# Designing a minibinder for methylmalonyl-CoA epimerase

This site on mitochondrial methylmalonyl-CoA epimerase mixes hydrophobic side chains with exposed backbone and charged groups. A binder must cover the greasy surface while compensating any polar groups it cuts off from water.

Target: MAFRLFTSKISRAAVLPLSWRSVTNSPGIQEKLWKLGKLNHVAIAVPDLDQASKMYRNILGADVSDVQDLPEHGVSTIFVNLGNTKLELLHPLGENSPIAGFLKKKTDGGIHHICIEVDDIKEAMKDLQKHNIRALNPEPKIGAHGKPVVFLHPKDCGGVLVEMEQA

Starting binder: GFEDLSEEQQKLIKEGWNEVFNFQLNLIHQGLADEEFDKKSQEYFIKLNKAKKEGDLEKFLKYYDEFVEYMKKVFEERKKNQ

This is the structural model for those sequences.
Amino acid sequence: MAFRLFTSKISRAAVLPLSWRSVTNSPGIQEKLWKLGKLNHVAIAVPDLDQASKMYRNILGADVSDVQDLPEHGVSTIFVNLGNTKLELLHPLGENSPIAGFLKKKTDGGIHHICIEVDDIKEAMKDLQKHNIRALNPEPKIGAHGKPVVFLHPKDCGGVLVEMEQA
Amino acid sequence: GFEDLSEEQQKLIKEGWNEVFNFQLNLIHQGLADEEFDKKSQEYFIKLNKAKKEGDLEKFLKYYDEFVEYMKKVFEERKKNQ
């Protein structure tokens, strides 16, 4: 039994698939132990990473990075640098991609999640729990960019998956 | 605790945790998660996180297997309604 995980014997058929409140952080009007920061990125799931990259680079004239494969996180990614934030173009990599189900439902792609920085993710999670905002991971985990992150349930965030990332 | 496990055991826990998190998210994005699913998923993640912190691989794998079986049933029962 224990060696099923060790040998990666999860059935593909069974895994097929593979399953917010706006607040102002104006100084002096809220006494919180945490603050929102910058919009770190908007993640866009795309069915064809090369095609999407070329549209941004060659048609929109954007600063587009090289592709990066992140197999431990199940995605290939390209960044579109906009100066004030970045777009993260995502395509599934490997058999356990966290975005495969999104693309199965929205085959032409779309905005998968937004990522907002916070200065104290643990205090943010405590406060969100008091307001009944569901975190998909009950404790911070290390995200694809090496920082602690938490994902908020889309049903509590207007249908959008929100990632909070420790600044 | 977790730090007392071998590197191979630590990797197994990390990979297993990510697999069930990704499975949960894929079901959510396919519209197959309801309030009951969300509650049970939280209960499983709490149990998995506790087993991880204790370094209890046997308990972790027990909850991992249970959660995978639960999510497989949810997927099979609800994909017919799409």
């Amino acid at each position: 039994m224990a060696f099923r995980l060790f040998t990666s014997k999860i059935s593909r058929a069974a895994v097929l698939p593979l399953s917010w409140r706006s607040v102002t952080n104006s100084p002096g009007i809220q006494e919180k132990l945490w603050k929102l920061g910058k919009l770190n990125h908007v993640a866009i799931a795309v069915p064809d990473l090369d095609q999407a990259s070329k549209m941004y680079r060659n048609i929109l004239g954007a600063d587009v990075s090289d592709v990066q494969d992140l197999p431990e996180h199940g995605v290939s990614t390209i960044f579109v640098n906009l100066g004030n934030t970045k777009l993260e173009l995502l395509h599934p990599l490997g058999e356990n991609s966290p975005i495969a189900g999104f693309l199965k439902k929205k085959t032409d792609g779309g905005i998968h999640h937004i990522c907002i920085e916070v200065d104290d993710i643990k205090e943010a999670m405590k406060d969100l729990q008091k307001h009944n905002i569901r975190a998909l991971n009950p404790e911070p985990k290390i995200g694809a960019h090496g920082k602690p992150v938490v994902f908020l349930h889309p049903k509590d965030c207007g249908g959008v998956l929100v990632e909070m990332e420790q600044a | 605790g977790f730090e007392d496990l071998s590197e191979e055991q630590q990797k197994l826990i990390k990979e297993g945790w990510n697999e069930v998190f990704n499975f949960q998210l894929n079901l959510i994005h396919q519209g197959l998660a309801d309030e009951e699913f969300d509650k049970k998923s939280q209960e499983y993640f709490i149990k998995l996180n506790k087993a991880k912190k204790e370094g209890d691989l046997e308990k972790f794998l027990k909850y991992y297997d249970e959660f995978v079986e639960y999510m497989k049933k949810v997927f099979e029962e609800r994909k017919k309604n799409q």

All structures and outcomes here are computed, and none has experimental confirmation. Each candidate modifies the incumbent, the best design so far, and its replacements carry forward only if it takes over.

## Y64L + D65E + F75L

Is the Y64L + D65E + F75L variant going to bind worse?

Prediction: No, about equally, so the incumbent stays.

These third-helix positions contribute little contact: only F75 grazes target K104, and none of the new side chains steadily touches the target. The pose shifts without evident benefit.

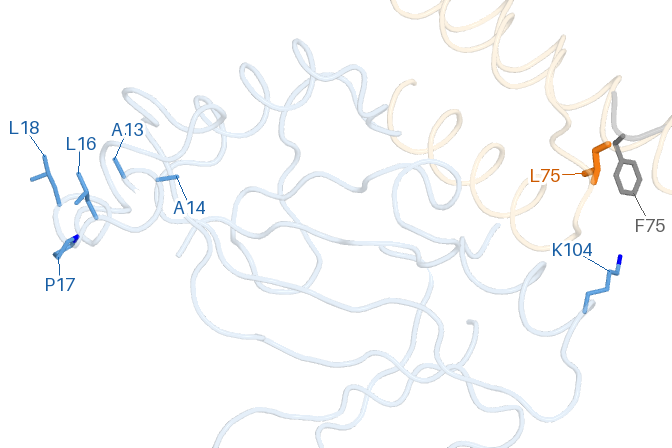
F75L near target K104, with old side chains gray, new ones orange and target residues blue. Only one of the repeated predictions is pictured each time, with dashes for its possible hydrogen bonds; the text counts only contacts that most of the models share.

## F21W + E76W

How would you describe the impact of F21W + E76W on binding?

Prediction: Strongly negative, most likely.

In the first helix, W21 meets the same target residues as phenylalanine: L136, N137, K141 and F151. Binder W17 and I28 lose contacts, perhaps because the larger ring disturbs their fit. Position 76 makes no steady contact either way.

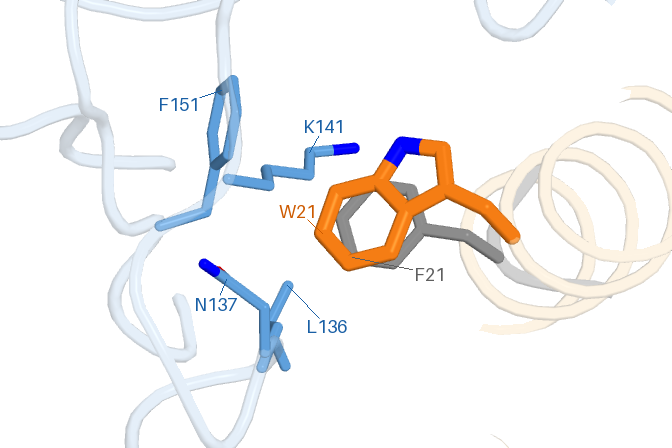
F21W among target L136, N137, K141 and F151.

## K14R + E19I

In which direction does K14R + E19I push binding?

Prediction: Upward, making this the incumbent.

In the first helix, R14 forms a salt bridge with target E72 that lysine does not. I19 rests against target N96, which glutamate only brushes. Arginine's reach, the added packing or both may help as the pose shifts.

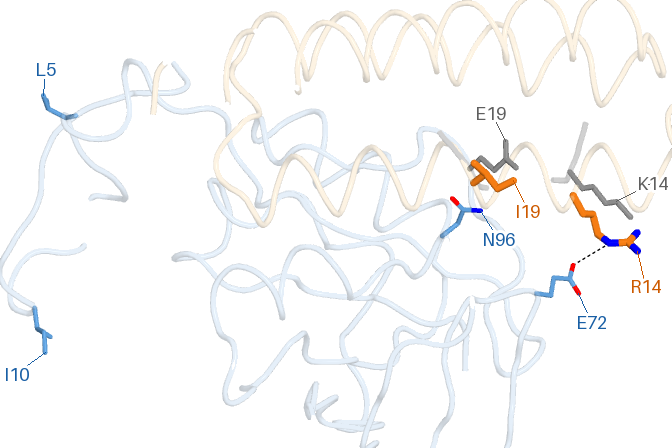
K14R and E19I with target E72 and N96.

## I28Q + D34S

True or false: I28Q + D34S strengthens binding.

Prediction: False; binding gets much weaker.

Binder I28 nestles against target L136, H153 and P154, whereas glutamine offers a hydrogen bond to H153, probably poor compensation for the lost hydrophobic packing. The binder shifts and its Q42 loses hydrogen bonds to the target backbone. Loop position 34 still only skims target K155.

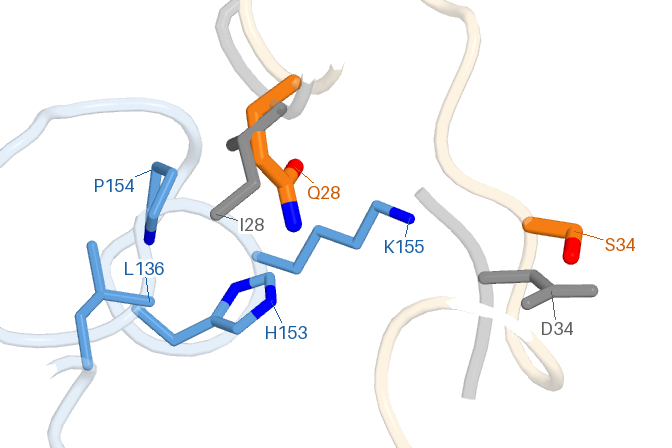
I28Q and D34S with target L136, H153, P154 and K155.

## W17E + N22A

Is the W17E + N22A variant going to bind worse?

Prediction: No, better, and both replacements carry forward.

E17 gives up tryptophan's packing against target N137 and K141. A22 keeps contact with target P98 but loses a hydrogen bond to the target's N96 backbone. New hydrogen bonds, from binder N18 to target K141 and binder Q24 to the target's L136 backbone, may outweigh these losses.

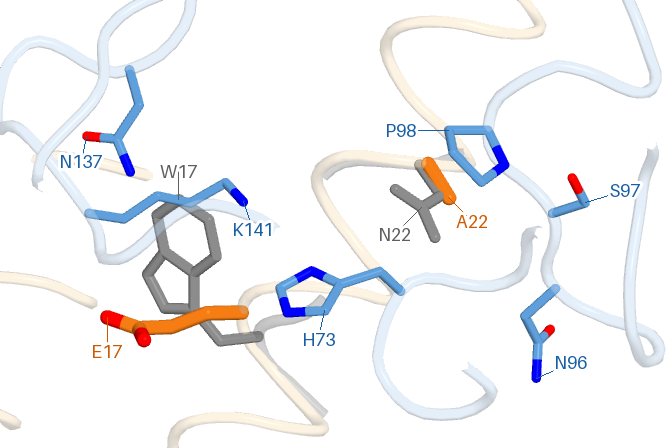
W17E and N22A with target N96, P98, N137 and K141.

## N26Y + Q30S

What impact does N26Y + Q30S have on binding?

Prediction: A very negative one, most likely.

Binder N26 hydrogen-bonds to the backbone of target S97, A100 and G101, where a loop enters a helix. Tyrosine lies against this spot without those bonds, a likely cost. The short S30 also loosens contact with target G101 and K105.

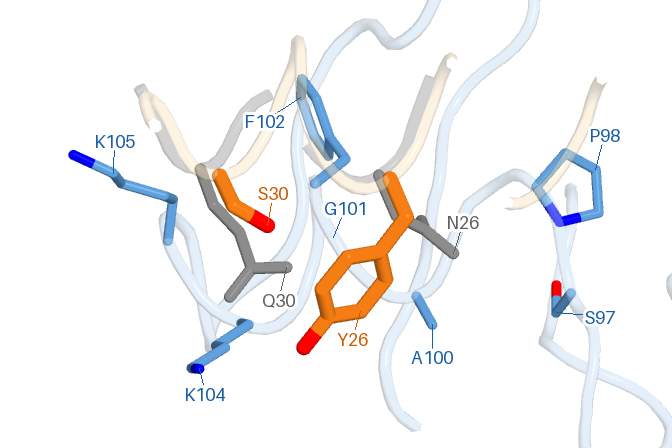
N26Y and Q30S with target S97, A100, G101 and K105.

## Q24E + N26L

Which way does Q24E + N26L move binding?

Prediction: Sharply downward.

L26 resembles asparagine in size and still touches target G101, but its side chain cannot hydrogen-bond. E24 loses glutamine's bond to the target's L136 backbone. Both replacements remove an amide donor, which exposed backbone probably needs.

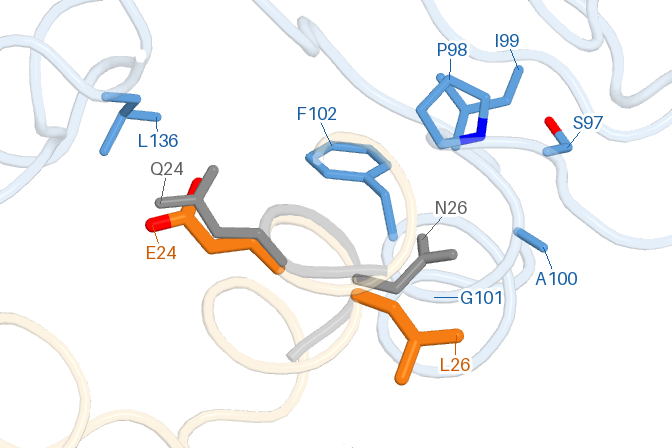
Q24E and N26L with target S97, A100, G101 and L136.

## H29Y + D38I

True or false: H29Y + D38I strengthens binding.

Prediction: False; binding weakens.

Y29 keeps histidine's contacts with target F102 and H112, adding target L161 and a hydrogen bond to the H112 backbone. In the second helix, I38 forfeits aspartate's salt bridge to target R134 and hydrogen bond to target H153, possibly outweighing those gains.

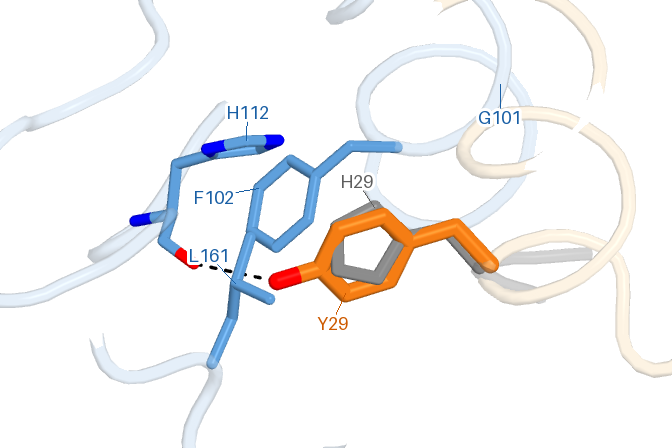
H29Y beside target F102, H112 and L161.

## N26L + H29Y

Will the N26L + H29Y variant bind worse?

Prediction: Yes, far worse.

Y29 again bonds to the target's H112 backbone, but L26 loses asparagine's hydrogen bonds and hardly reaches target G101. Binder Q30 loses packing too. The missing asparagine is again a plausible cause.

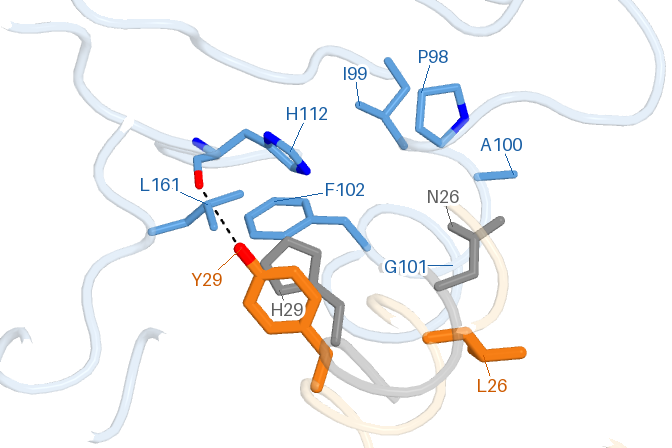
N26L and H29Y with target G101, F102 and H112.

## I28L + F45I

How would you describe the effect of I28L + F45I on binding?

Prediction: Negative, most likely.

L28 trades target L136 for H153. In the second helix, I45 retains target P138 but loses target N137, while binder D38 loses its salt bridge. Both replacements stay hydrophobic, suggesting that shape matters too.

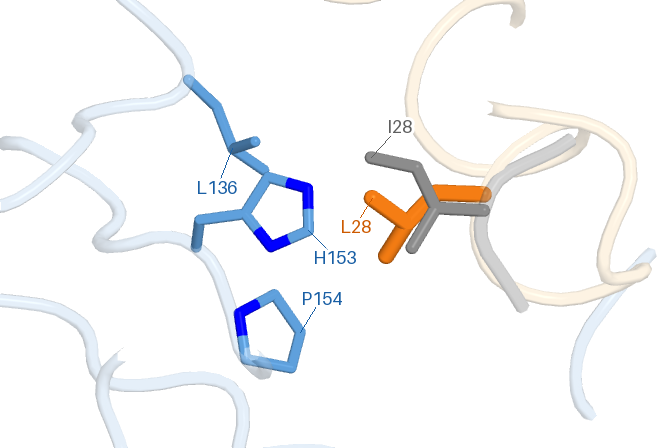
I28L beside target L136, H153 and P154.

## L25M + N26A + K53N

In which direction does L25M + N26A + K53N push binding?

Prediction: Steeply downward.

M25 keeps target L161 and adds target P98. However, A26 has no steady contact, and N53 loses lysine's salt bridge to target E139. The extra packing apparently cannot repay these polar losses.

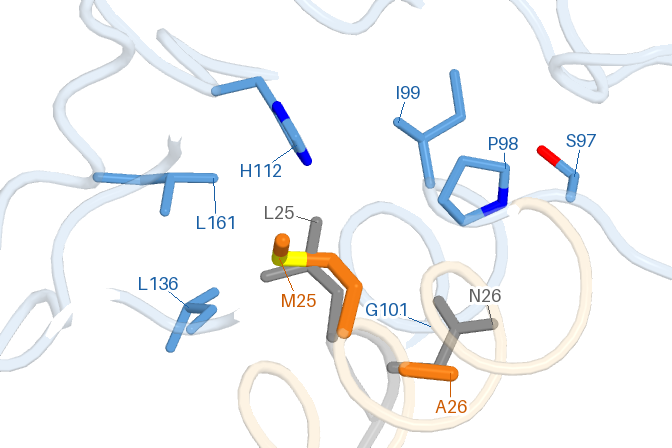
L25M and N26A with target S97, P98, G101 and L161.

## H29F + F45L

True or false: H29F + F45L strengthens binding.

Prediction: False; binding gets weaker.

F29 adds target L161 to histidine's contacts, while L45 loses target N137. Binder N18 and Q24 also lose their hydrogen bonds. A looser hold around the target's L136–K141 stretch may explain the decline.

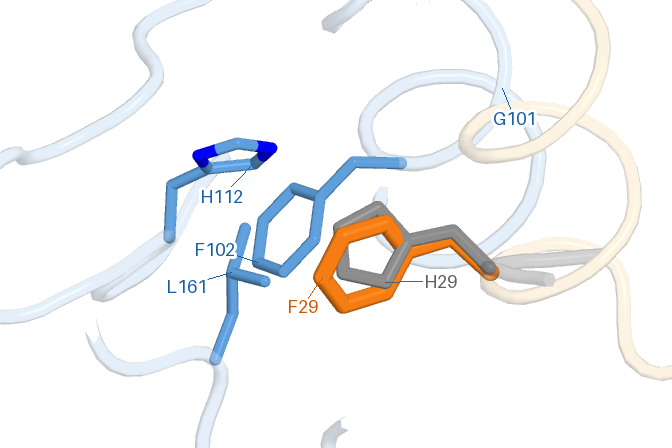
H29F beside target F102, H112 and L161.

## H29F + Q30E + D38F

Is the H29F + Q30E + D38F variant going to bind worse?

Prediction: No, better, and it becomes the incumbent.

F29 again contacts target F102, H112 and L161, and E30 gains a salt bridge to target K104. F38 exchanges aspartate's polar bonds for packing against target R134 and L136. Since H29F also appears in a losing candidate, its companions seem to matter, though no replacement is isolated.

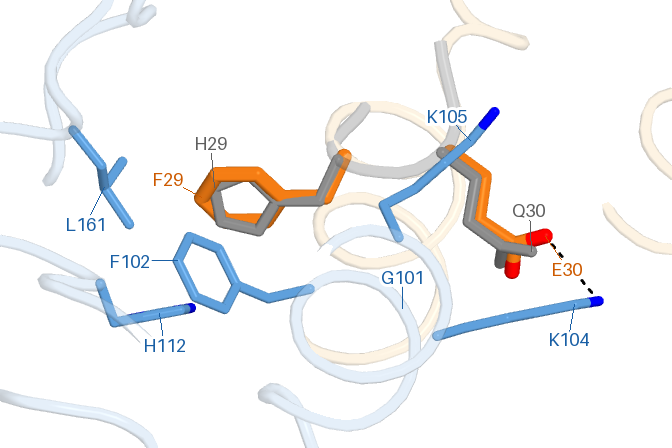
H29F and Q30E with target F102, K104, H112 and L161.

## L25E + E30F

What impact does L25E + E30F have on binding?

Prediction: A strongly negative one, most likely.

E25 loosens leucine's contact with target L161 and brings a charge to largely hydrophobic surroundings, probably a costly mismatch. F30 still touches target G101 and K104 but cannot form the salt bridge.

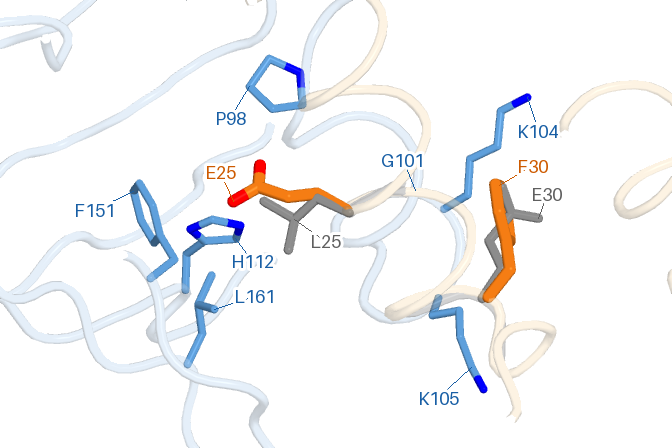
L25E and E30F with target G101, K104, F151 and L161.

## A22L + F38L + K53Q

Which way does A22L + F38L + K53Q move binding?

Prediction: Far downward.

L22 adds contact with target H73, but binder I19, N26 and E30 lose some packing, possibly through crowding. L38 leaves target R134 and L136 for H153, and Q53 gives up the bridge to target E139. Any of these could contribute.

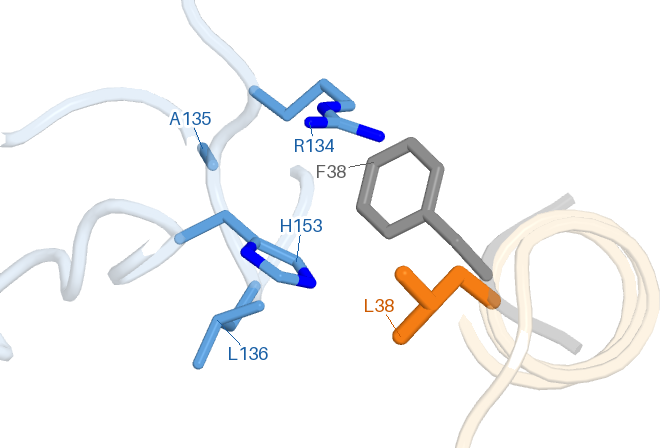
F38L with target R134, L136 and H153.

## N18L + F38D

True or false: N18L + F38D strengthens binding.

Prediction: False; binding weakens.

The incumbent's N18 bonds to the target's E72 backbone, whereas leucine leans on target H73. D38 recovers its bonds to target R134 and H153, yet the pose shifts and binder F21 loses much of its packing, perhaps the larger effect.

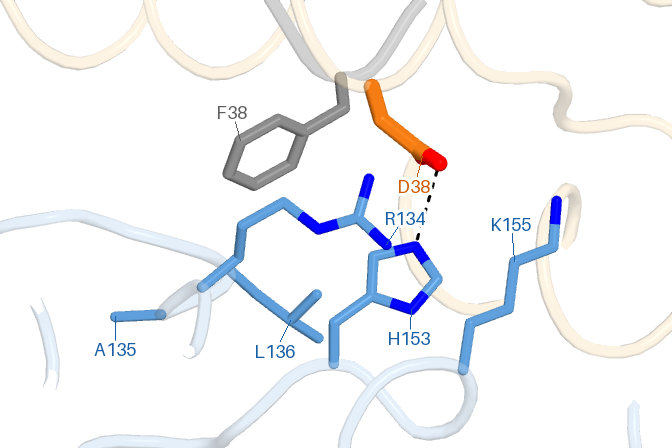
F38D with target R134, L136 and H153.

## N26V + E30S + F45P

Will the N26V + E30S + F45P variant bind worse?

Prediction: Yes, much worse.

No reliable bound arrangement emerges, so new contacts cannot explain the result. The replacements remove a backbone-binding amide, the charge paired with target K104 and the ring against target P138. Proline may also disrupt the second helix.

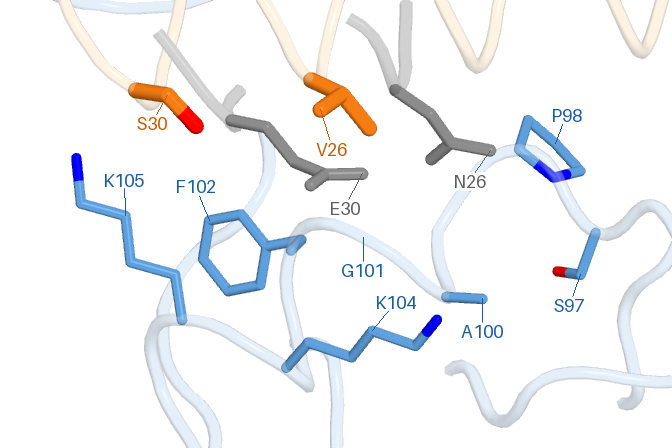
N26V and E30S with target S97, A100, G101 and K104.

## The resulting design

The best design carries K14R + W17E + E19I + N22A + H29F + Q30E + D38F. Its interface is confidently modelled, and it is predicted to bind far better than the start.

Final binder: GFEDLSEEQQKLIREGENIVFAFQLNLIFEGLADEEFFKKSQEYFIKLNKAKKEGDLEKFLKYYDEFVEYMKKVFEERKKNQ

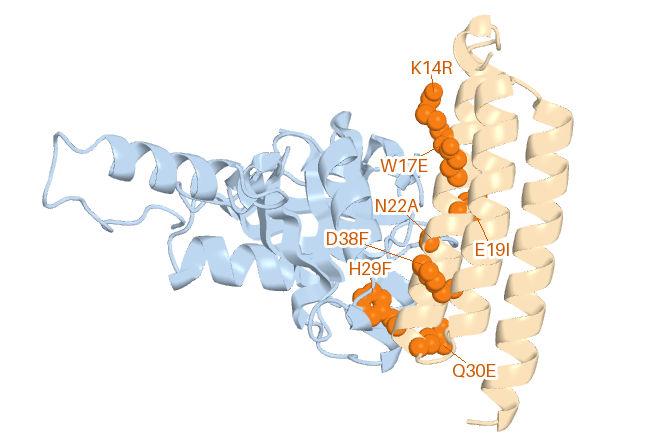
The final complex, with the target pale blue, the binder pale orange and changed side chains as orange spheres.

## What this target wants

The predictions favor a first helix with hydrophobic F21, L25, I28 and F29 covering target F102, L136, F151, P154 and L161. Beside them, binder N26 supplies an amide for the target backbone. Every candidate replacing it fares far worse, though always alongside other replacements. Binder N18, Q24 and Q42 also bond to backbone, while a small A22 fits against target P98.

On the second helix, the predictions favor aromatic F38 against target R134 and L136, and F45 against target P138. Complementary charges complete the interface, including binder E30 with target K104 and binder K53 with target E139.

The computed outcomes argue against losing binder N26 or those salt bridges, placing polar groups at binder positions 25 and 28, enlarging F21 or A22, and swapping F45 for a nonaromatic side chain.